# Shaping a nanobody against a phosphopantetheine-containing protein

The target is a phosphopantetheine-containing protein from Actinomycetes: MAVYEGAVAQVWADVIGVDVSEVDTVTSFFDVGGNSFLLIKLVDELNSVLGIETDIVALLEYSTIEEFVAHCNSRLDRAESEPA

The starting nanobody, numbered sequentially along its chain, is: QVQLQESGGGLVQAGGSLRLSCAASGTIISRNIAGWYRQAPGKEREFVATINPEGDTAYADSVKGRFTISRDNAKNTVYLQMNSLKPEDTAVYYCAVIVIYSPSGRDFHVYWGQGTQVTVSS

In silico complex, binder last:
Amino acid sequence: MAVYEGAVAQVWADVIGVDVSEVDTVTSFFDVGGNSFLLIKLVDELNSVLGIETDIVALLEYSTIEEFVAHCNSRLDRAESEPA
Amino acid sequence: QVQLQESGGGLVQAGGSLRLSCAASGTIISRNIAGWYRQAPGKEREFVATINPEGDTAYADSVKGRFTISRDNAKNTVYLQMNSLKPEDTAVYYCAVIVIYSPSGRDFHVYWGQGTQVTVSS
């Protein structure tokens, strides 16, 4: 299932406690009010709400929504070419 | 210098249990994010479980309800209790410690252990 920037933005906003309008796709999680203590909650919410398999290392390496979504969809493309 | 040493891997029959340990030196486990990853032959390394300084945890969907991450601060060690093991859990398991050096999160490093093999036979 494809990952969409709007859905990720809403999860980020909920975890940080800000309005989704304050979360743009090219600003780092840490620059919009996130911090290292929120990373576990973010992982858990992204995985449960969006049905993806992300982790803290991916969030640190792909720290904007644009980068993160591209990473997730790239993984899905590779996973769809292999049997489950 | 950070060093992570995994142990506890081995061969186990499906339905069995194993407990992995990751002893750390050069970093304090309880002050950093720690986790377990695994890599099966021909596949990318995948997330298994993570724990933060507050004790919050997250798990990959494939292991929820079967695996539990924990730590012993006095021993500077993180654990992975693996129950109800399946052949699909066969992989090299890696301990990771994620040190974030700056409040912005831009200055970080991930330290990896050498891995321990877990093989689950049917």
């Amino acid at each position: 299932m494809a990952v969409y920037e709007g859905a990720v933005a809403q999860v980020w906003a909920d975890v940080i406690g800000v309005d989704v309008s304050e979360v743009d796709t090219v600003t780092s999680f840490f620059d919009v009010g996130g911090n290292s203590f929120l990373l576990i909650k973010l992982v858990d919410e992204l995985n449960s709400v969006l049905g993806i398999e992300t982790d803290i290392v991916a969030l640190l390496e792909y720290s904007t929504i644009e980068e993160f979504v591209a990473h997730c969809n790239s993984r899905l493309d590779r996973a769809e070419s292999e049997p489950a | 210098q950070v060093q992570l040493q995994e142990s506890g891997g081995g061969l186990v029959q499906a339905g069995g249990s194993l407990r992995l340990s990751c002893a750390a030196s050069g970093t304090i486990i309880s002050r950093n994010i720690a986790g377990w990853y695994r890599q099966a032959p021909g596949k990318e390394r995948e997330f298994v479980a993570t724990i933060n300084p507050e004790g919050d945890t997250a798990y990959a969907d494939s292991v929820k309800g079967r695996f539990t991450i924990s730590r012993d601060n006095a021993k500077n060690t993180v654990y992975l209790q693996m129950n109800s093991l399946k052949p699909e859990d066969t992989a090299v398991y890696y301990c990771a410690v994620i040190v974030i050096y700056s409040p912005s999160g831009r200055d970080f490093h991930v330290y990896w252990g050498q891995g321990t093999q877990v093989t689950v036979s049917s």

Nothing here is measured: every structure and outcome is a computed prediction.

## The CDR3 loop

What does I100F+S104R do to the starting design? The prediction is essentially unchanged, so the start remains the template, the best design so far on which each variant is built. Binder I100 rests against target L60, whereas F100 lies against target S36 and L39. Binder I98 picks up L60, which may compensate, and binder W112 gains target V57. R104 brushes more of the target than serine does, but only lightly.

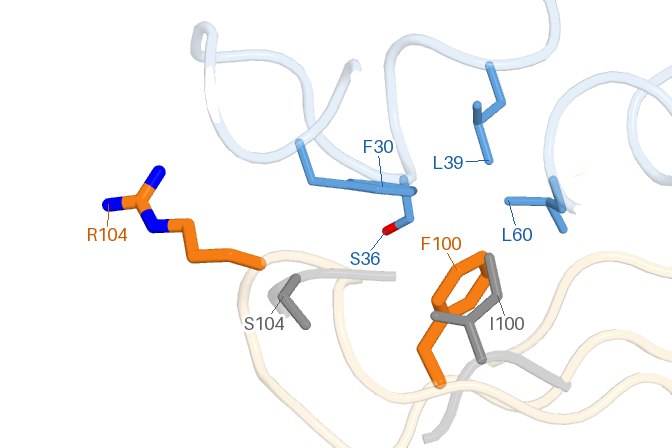
Binder I100F+S104R near target F30, S36, L39 and L60, with old side chains gray, new ones orange and target residues blue. Dashes in these pictures mark polar contacts in a single prediction; the description keeps to bonds found in a majority of the models.

How does R106N fare? Computed binding holds level, and the template stays. Binder R106 forms a salt bridge with target D31, while asparagine finds no lasting partner. Since removing it has no evident cost, the bridge appears to contribute little.

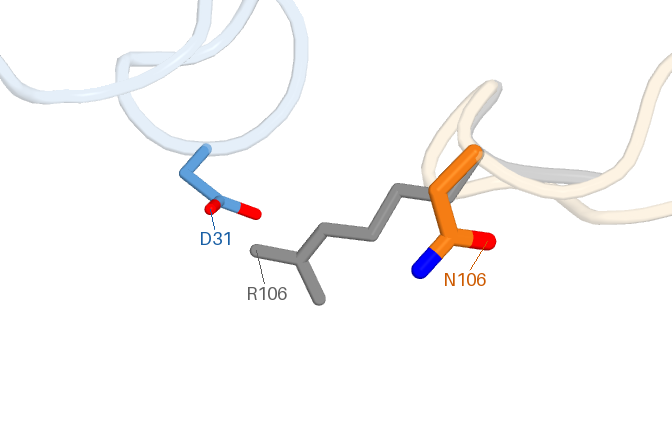
Binder R106N beside target D31.

What follows from F108E? The result is a large predicted loss. Binder F108 lies against target L60 and E61, and with glutamate there the nanobody cannot be placed reliably. A likely reason is that the mutation strips a nonpolar cover from L60 while bringing a negative charge close to E61.

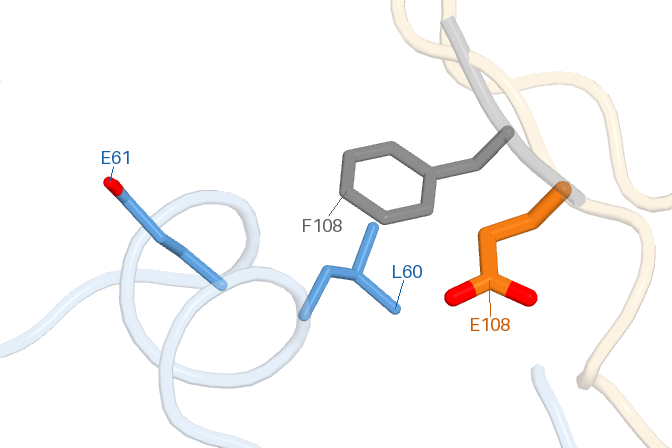
Binder F108E beside target L60 and E61.

## CDR2 and CDR3 on the target's helices

Does I51A, in CDR2, make a difference? It comes out even with the template and is not kept. Isoleucine and alanine both merely graze target I40, so the larger side chain seems to add little at the interface.

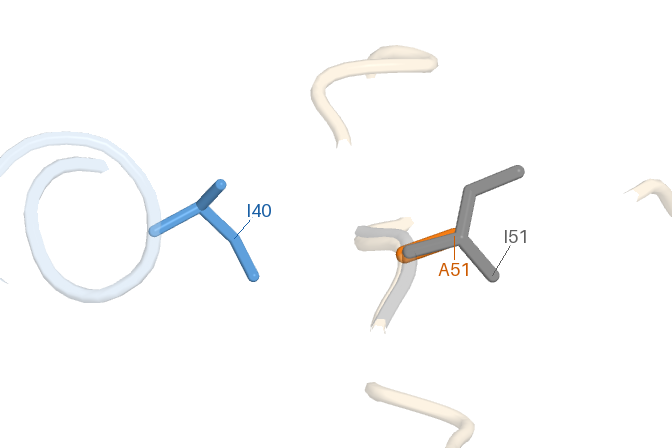
Binder I51A near target I40.

And T50I+N52F, on either side of that position? This variant falls far behind in the prediction. Binder T50 and N52 both sit against target I40, and their replacements yield no dependable complex. Larger side chains may crowd I40 despite being nonpolar, though either mutation could be responsible.

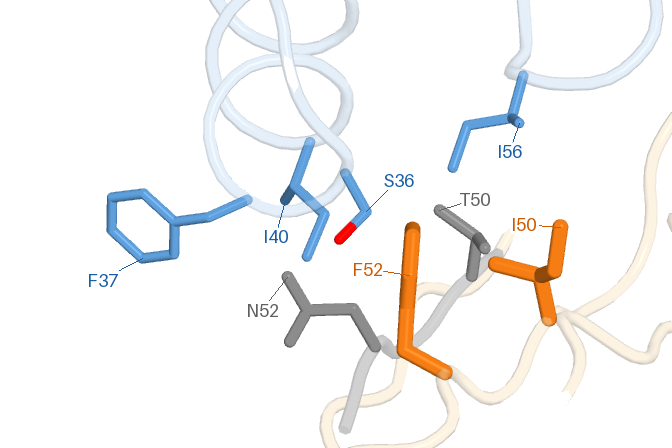
Binder T50I+N52F with target S36, F37, I40 and I56.

What happens with F108W in CDR3? Computed binding goes up, and this variant becomes the template. Tryptophan meets the same target residues as phenylalanine, L60 and E61. Its broader ring system plausibly covers the leucine and the nonpolar stem of the glutamate more fully, without the charge that F108E introduces.

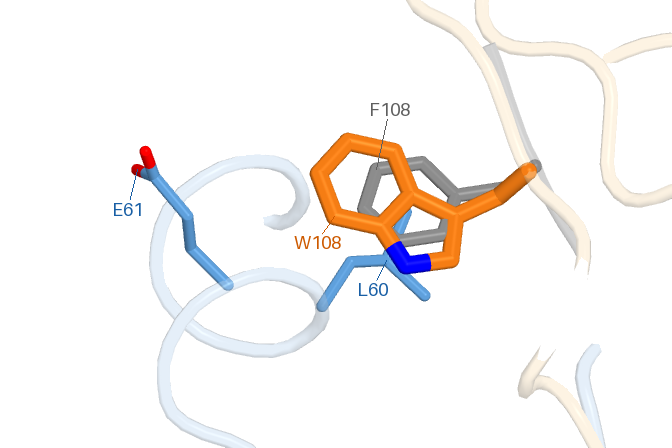
Binder F108W beside target L60 and E61.

How does the CDR3 pair I98L+S104G compare? It brings a large predicted loss. In the template, binder I98 presses on target I56 and V57, while S104 only skims target F30; the variant has no trustworthy placement. Leucine branches farther from the backbone than isoleucine and may fit this patch poorly, but glycine could also loosen the loop.

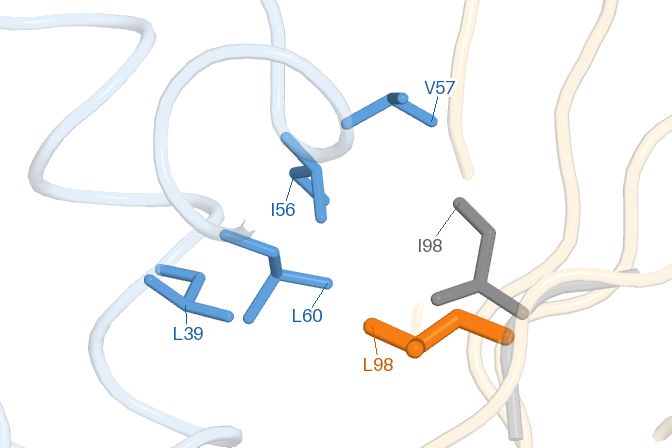
Binder I98L among target L39, I56, V57 and L60.

What comes of T57W+R106K+W108V, spanning both loops? Computed binding drops sharply, and the arrangement of the complex becomes uncertain. Beforehand, binder T57 grazes target I40, R106 pairs with target D31, and W108 covers target L60 and E61. Given the single mutations at 106 and 108, losing the aromatic ring is a likelier cause than the lysine, although the bulky W57 may contribute.

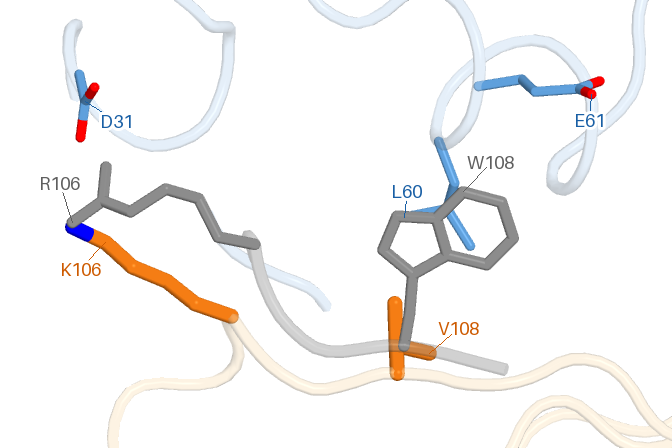
Binder R106K+W108V, laid onto the earlier design's pose, with target D31, L60 and E61.

## CDR2 and the middle of CDR3

Where does P53T leave the design? It stays about level, and the template keeps its proline. Binder P53 has no consistent target contact here, and threonine only brushes target F37, apparently too lightly to matter.

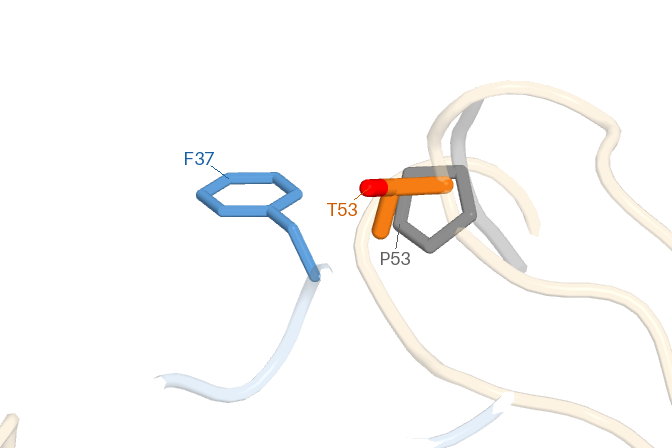
Binder P53T near target F37.

What is the effect of T50P+A58M+S104A? The prediction hardly moves, so none is carried forward. Binder P50 keeps target I40 and adds target I56. M58 settles against target I40, V43 and D44, where alanine only grazes I40 and D44, and position 104 remains peripheral. A wider set of contacts does not by itself bring a predicted gain.

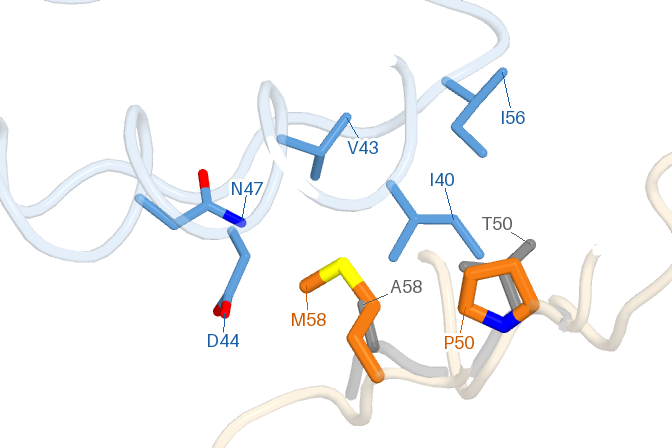
Binder T50P+A58M with target I40, V43, D44, N47 and I56.

And T50A+A58G+P103A? This variant comes out ahead in the prediction and becomes the template, with W108 retained. Binder A50 still rests on target I40, G58 keeps a faint touch on I40 but loses the one on target D44, and A103 skims target F30 as proline does. These contacts do not explain the gain. Smaller side chains might let CDR2 settle more comfortably, but no single mutation can take the credit.

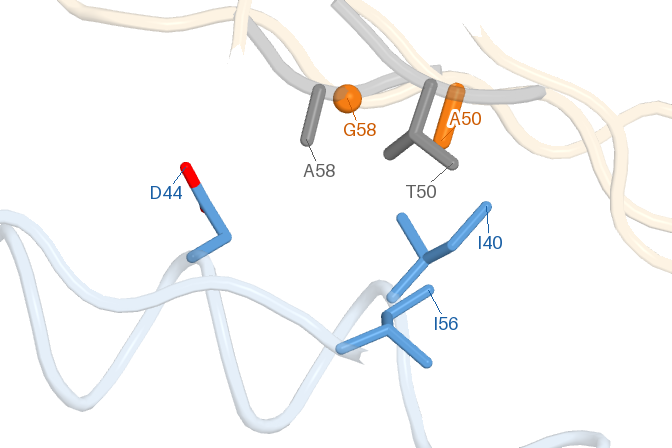
Binder T50A+A58G with target I40, D44 and I56.

How does E54M+G105Y turn out? Computed binding goes down. Binder position 54 lies against target F37 either way. G105 only grazes target F30 and L60, whereas tyrosine presses on target F30, N35 and S36 and forms a hydrogen bond to the S36 backbone. The added contacts do not account for a loss; perhaps replacing glycine strains the loop.

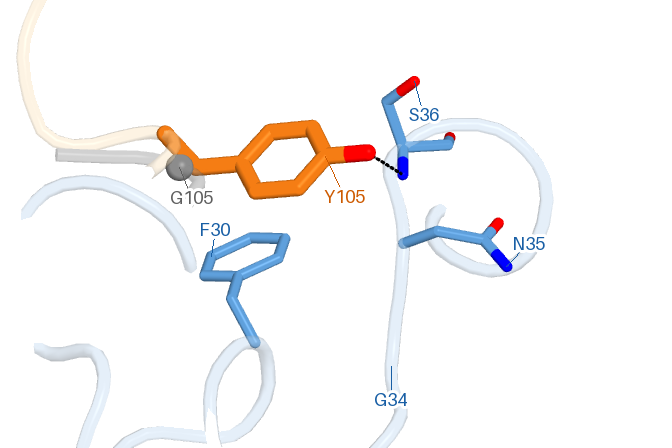
Binder G105Y with target F30, G34, N35 and S36.

What does G58Y+I100R+S104V yield? It lands far behind the template, with no reliable binding geometry. Binder I100 lies against target S36 and L60 in the template, while G58 and S104 make only glancing contacts. Arginine would put a charge on a largely nonpolar spot, and a rigid tyrosine at 58 might crowd target I40 where flexible methionine is accommodated. The variant cannot separate these possibilities.

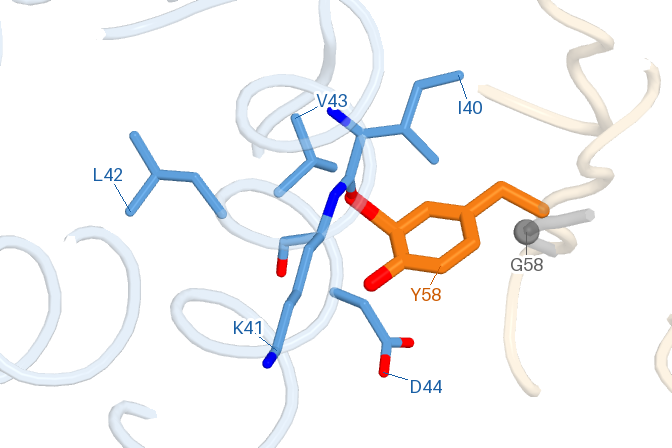
Binder G58Y beside target I40, K41, L42, V43 and D44.

What about D56Y+G58D+R106L? The predicted loss is large, and no convincing complex emerges. In the template, binder D56 brushes target F37 and I40, G58 brushes I40, and R106 pairs with target D31. R106N suggests that the bridge is dispensable, so suspicion falls more on the bulk of Y56 or on repulsion between binder D58 and target D44.

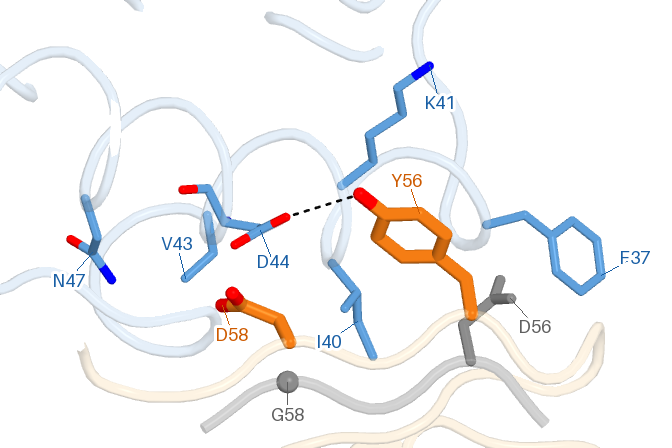
Binder D56Y+G58D with target F37, I40, K41, V43, D44 and N47.

## The tips and flanks of both loops

Does H109R, in CDR3, alter the picture? Computed binding is much the same, and the template stands. Neither histidine nor arginine holds a contact with the target, which suggests that this side chain, though next to binder W108, lies outside the interface.

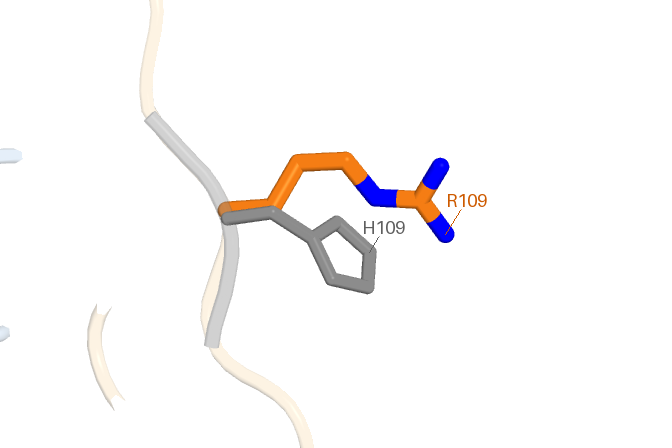
Binder H109R, with no target residue close enough to be drawn.

What results from E54V+Y101S? There is a predicted gain, and both mutations join the template. Binder V54 lies against target F37 as glutamate does, and a nonpolar side chain may suit that ring better. Position 101 has no lasting target contact before or after, yet it could influence the shape of CDR3. Methionine at 54, also nonpolar, is part of a losing variant, so the credit cannot be assigned to greasiness alone.

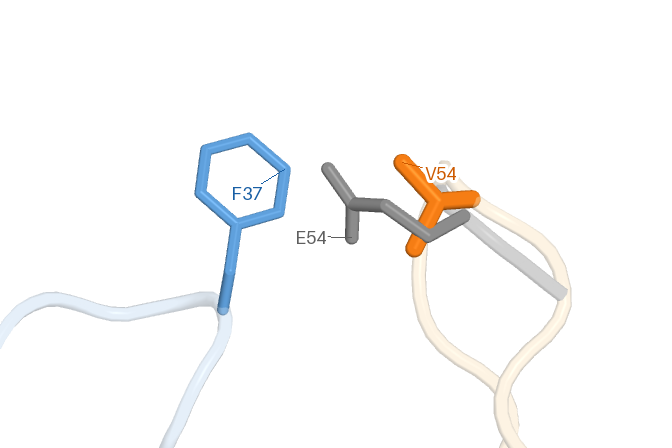
Binder E54V beside target F37.

How does P53A+I98V+S104Y do? It comes out behind in the prediction. Binder P53 now rests on target F37, which alanine scarcely reaches. Likewise, I98 fits against target I56 and V57, while the shorter valine only grazes target I56 and L60. Position 104 stays marginal, and binder W112 gains target V57. Looser packing at 53 and 98 is a reasonable explanation.

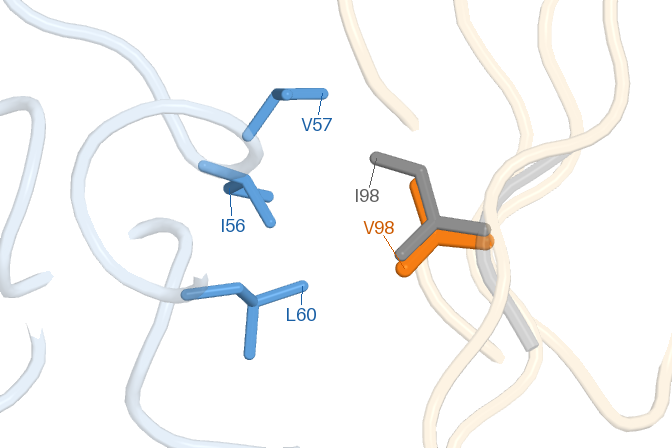
Binder I98V with target I56, V57 and L60.

What does G105T do on its own? Computed binding goes down. Both residues just skim target F30, and binder W112 gains a contact with target V57, so the contacts offer no clear cause. Together with the variant containing G105Y, this suggests that CDR3 benefits from a backbone shape that glycine adopts easily.

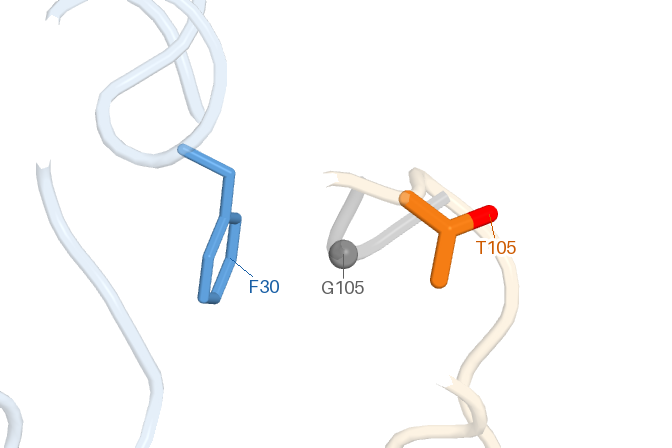
Binder G105T near target F30.

How does I51N+N52G+T57I, all in CDR2, compare? It trails the template by a wide margin in the prediction. Binder positions 51 and 57 still brush target I40, but G52 only grazes it where asparagine fits closely, and binder A50 loses its hold on I40 too. New contacts from binder D56 to target I40 and binder I100 to target S36 do not make up the difference. The fit of CDR2 around I40 seems to be disturbed.

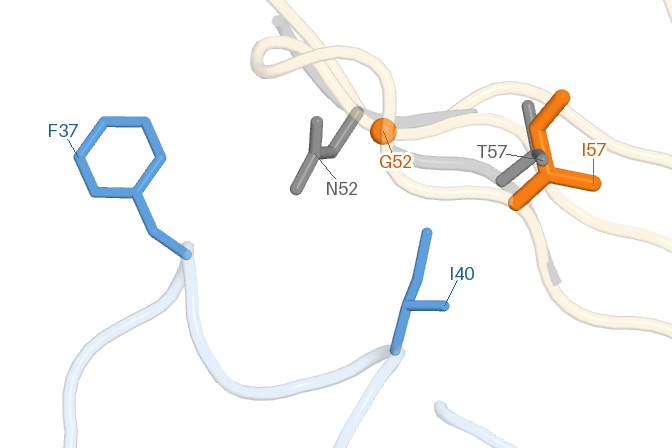
Binder N52G+T57I with target F37 and I40.

## The whole interface

The best design carries T50A+E54V+A58G+Y101S+P103A+F108W and comes out far ahead of the start, with a confidently predicted interface. Its sequence is: QVQLQESGGGLVQAGGSLRLSCAASGTIISRNIAGWYRQAPGKEREFVAAINPVGDTGYADSVKGRFTISRDNAKNTVYLQMNSLKPEDTAVYYCAVIVISSASGRDWHVYWGQGTQVTVSS

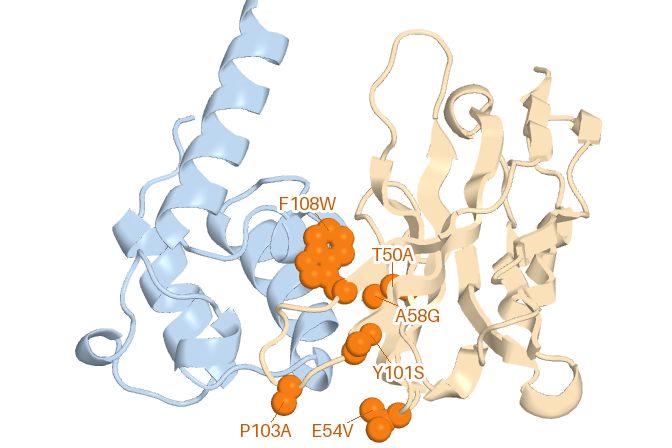
The final complex, with the target pale blue, the binder pale orange and side chains that differ from the start as orange spheres.

The predictions favor close nonpolar cover of target I56, V57 and L60, supplied by binder I33, I98, I100, W108 and V110. The clearest preference is for a large aromatic at 108, with tryptophan ahead of phenylalanine. Combined mutations suggest keeping isoleucine at 98 and a nonpolar residue at 100. Against target F37 and I40, the favored CDR2 is compact, with A50, N52, P53, V54 and G58, although their individual shares are unresolved.

Around this core, binder Y37 forms a hydrogen bond with target D55, and binder F47 lies against the same residue. Salt bridges join binder E44 to target R75 and R78, and binder K64 to target D44. These framework contacts are untested, while the bridge from binder R106 to target D31 appears optional.

The predictions argue against an acid at binder position 108 and against replacing G105. Less certainly, they disfavor a small residue at 108, a charge at 100, phenylalanine or glycine at 52, and tyrosine or aspartate at 58. Overall, they favor a close fit on the target's nonpolar patches over extra contacts at the rim.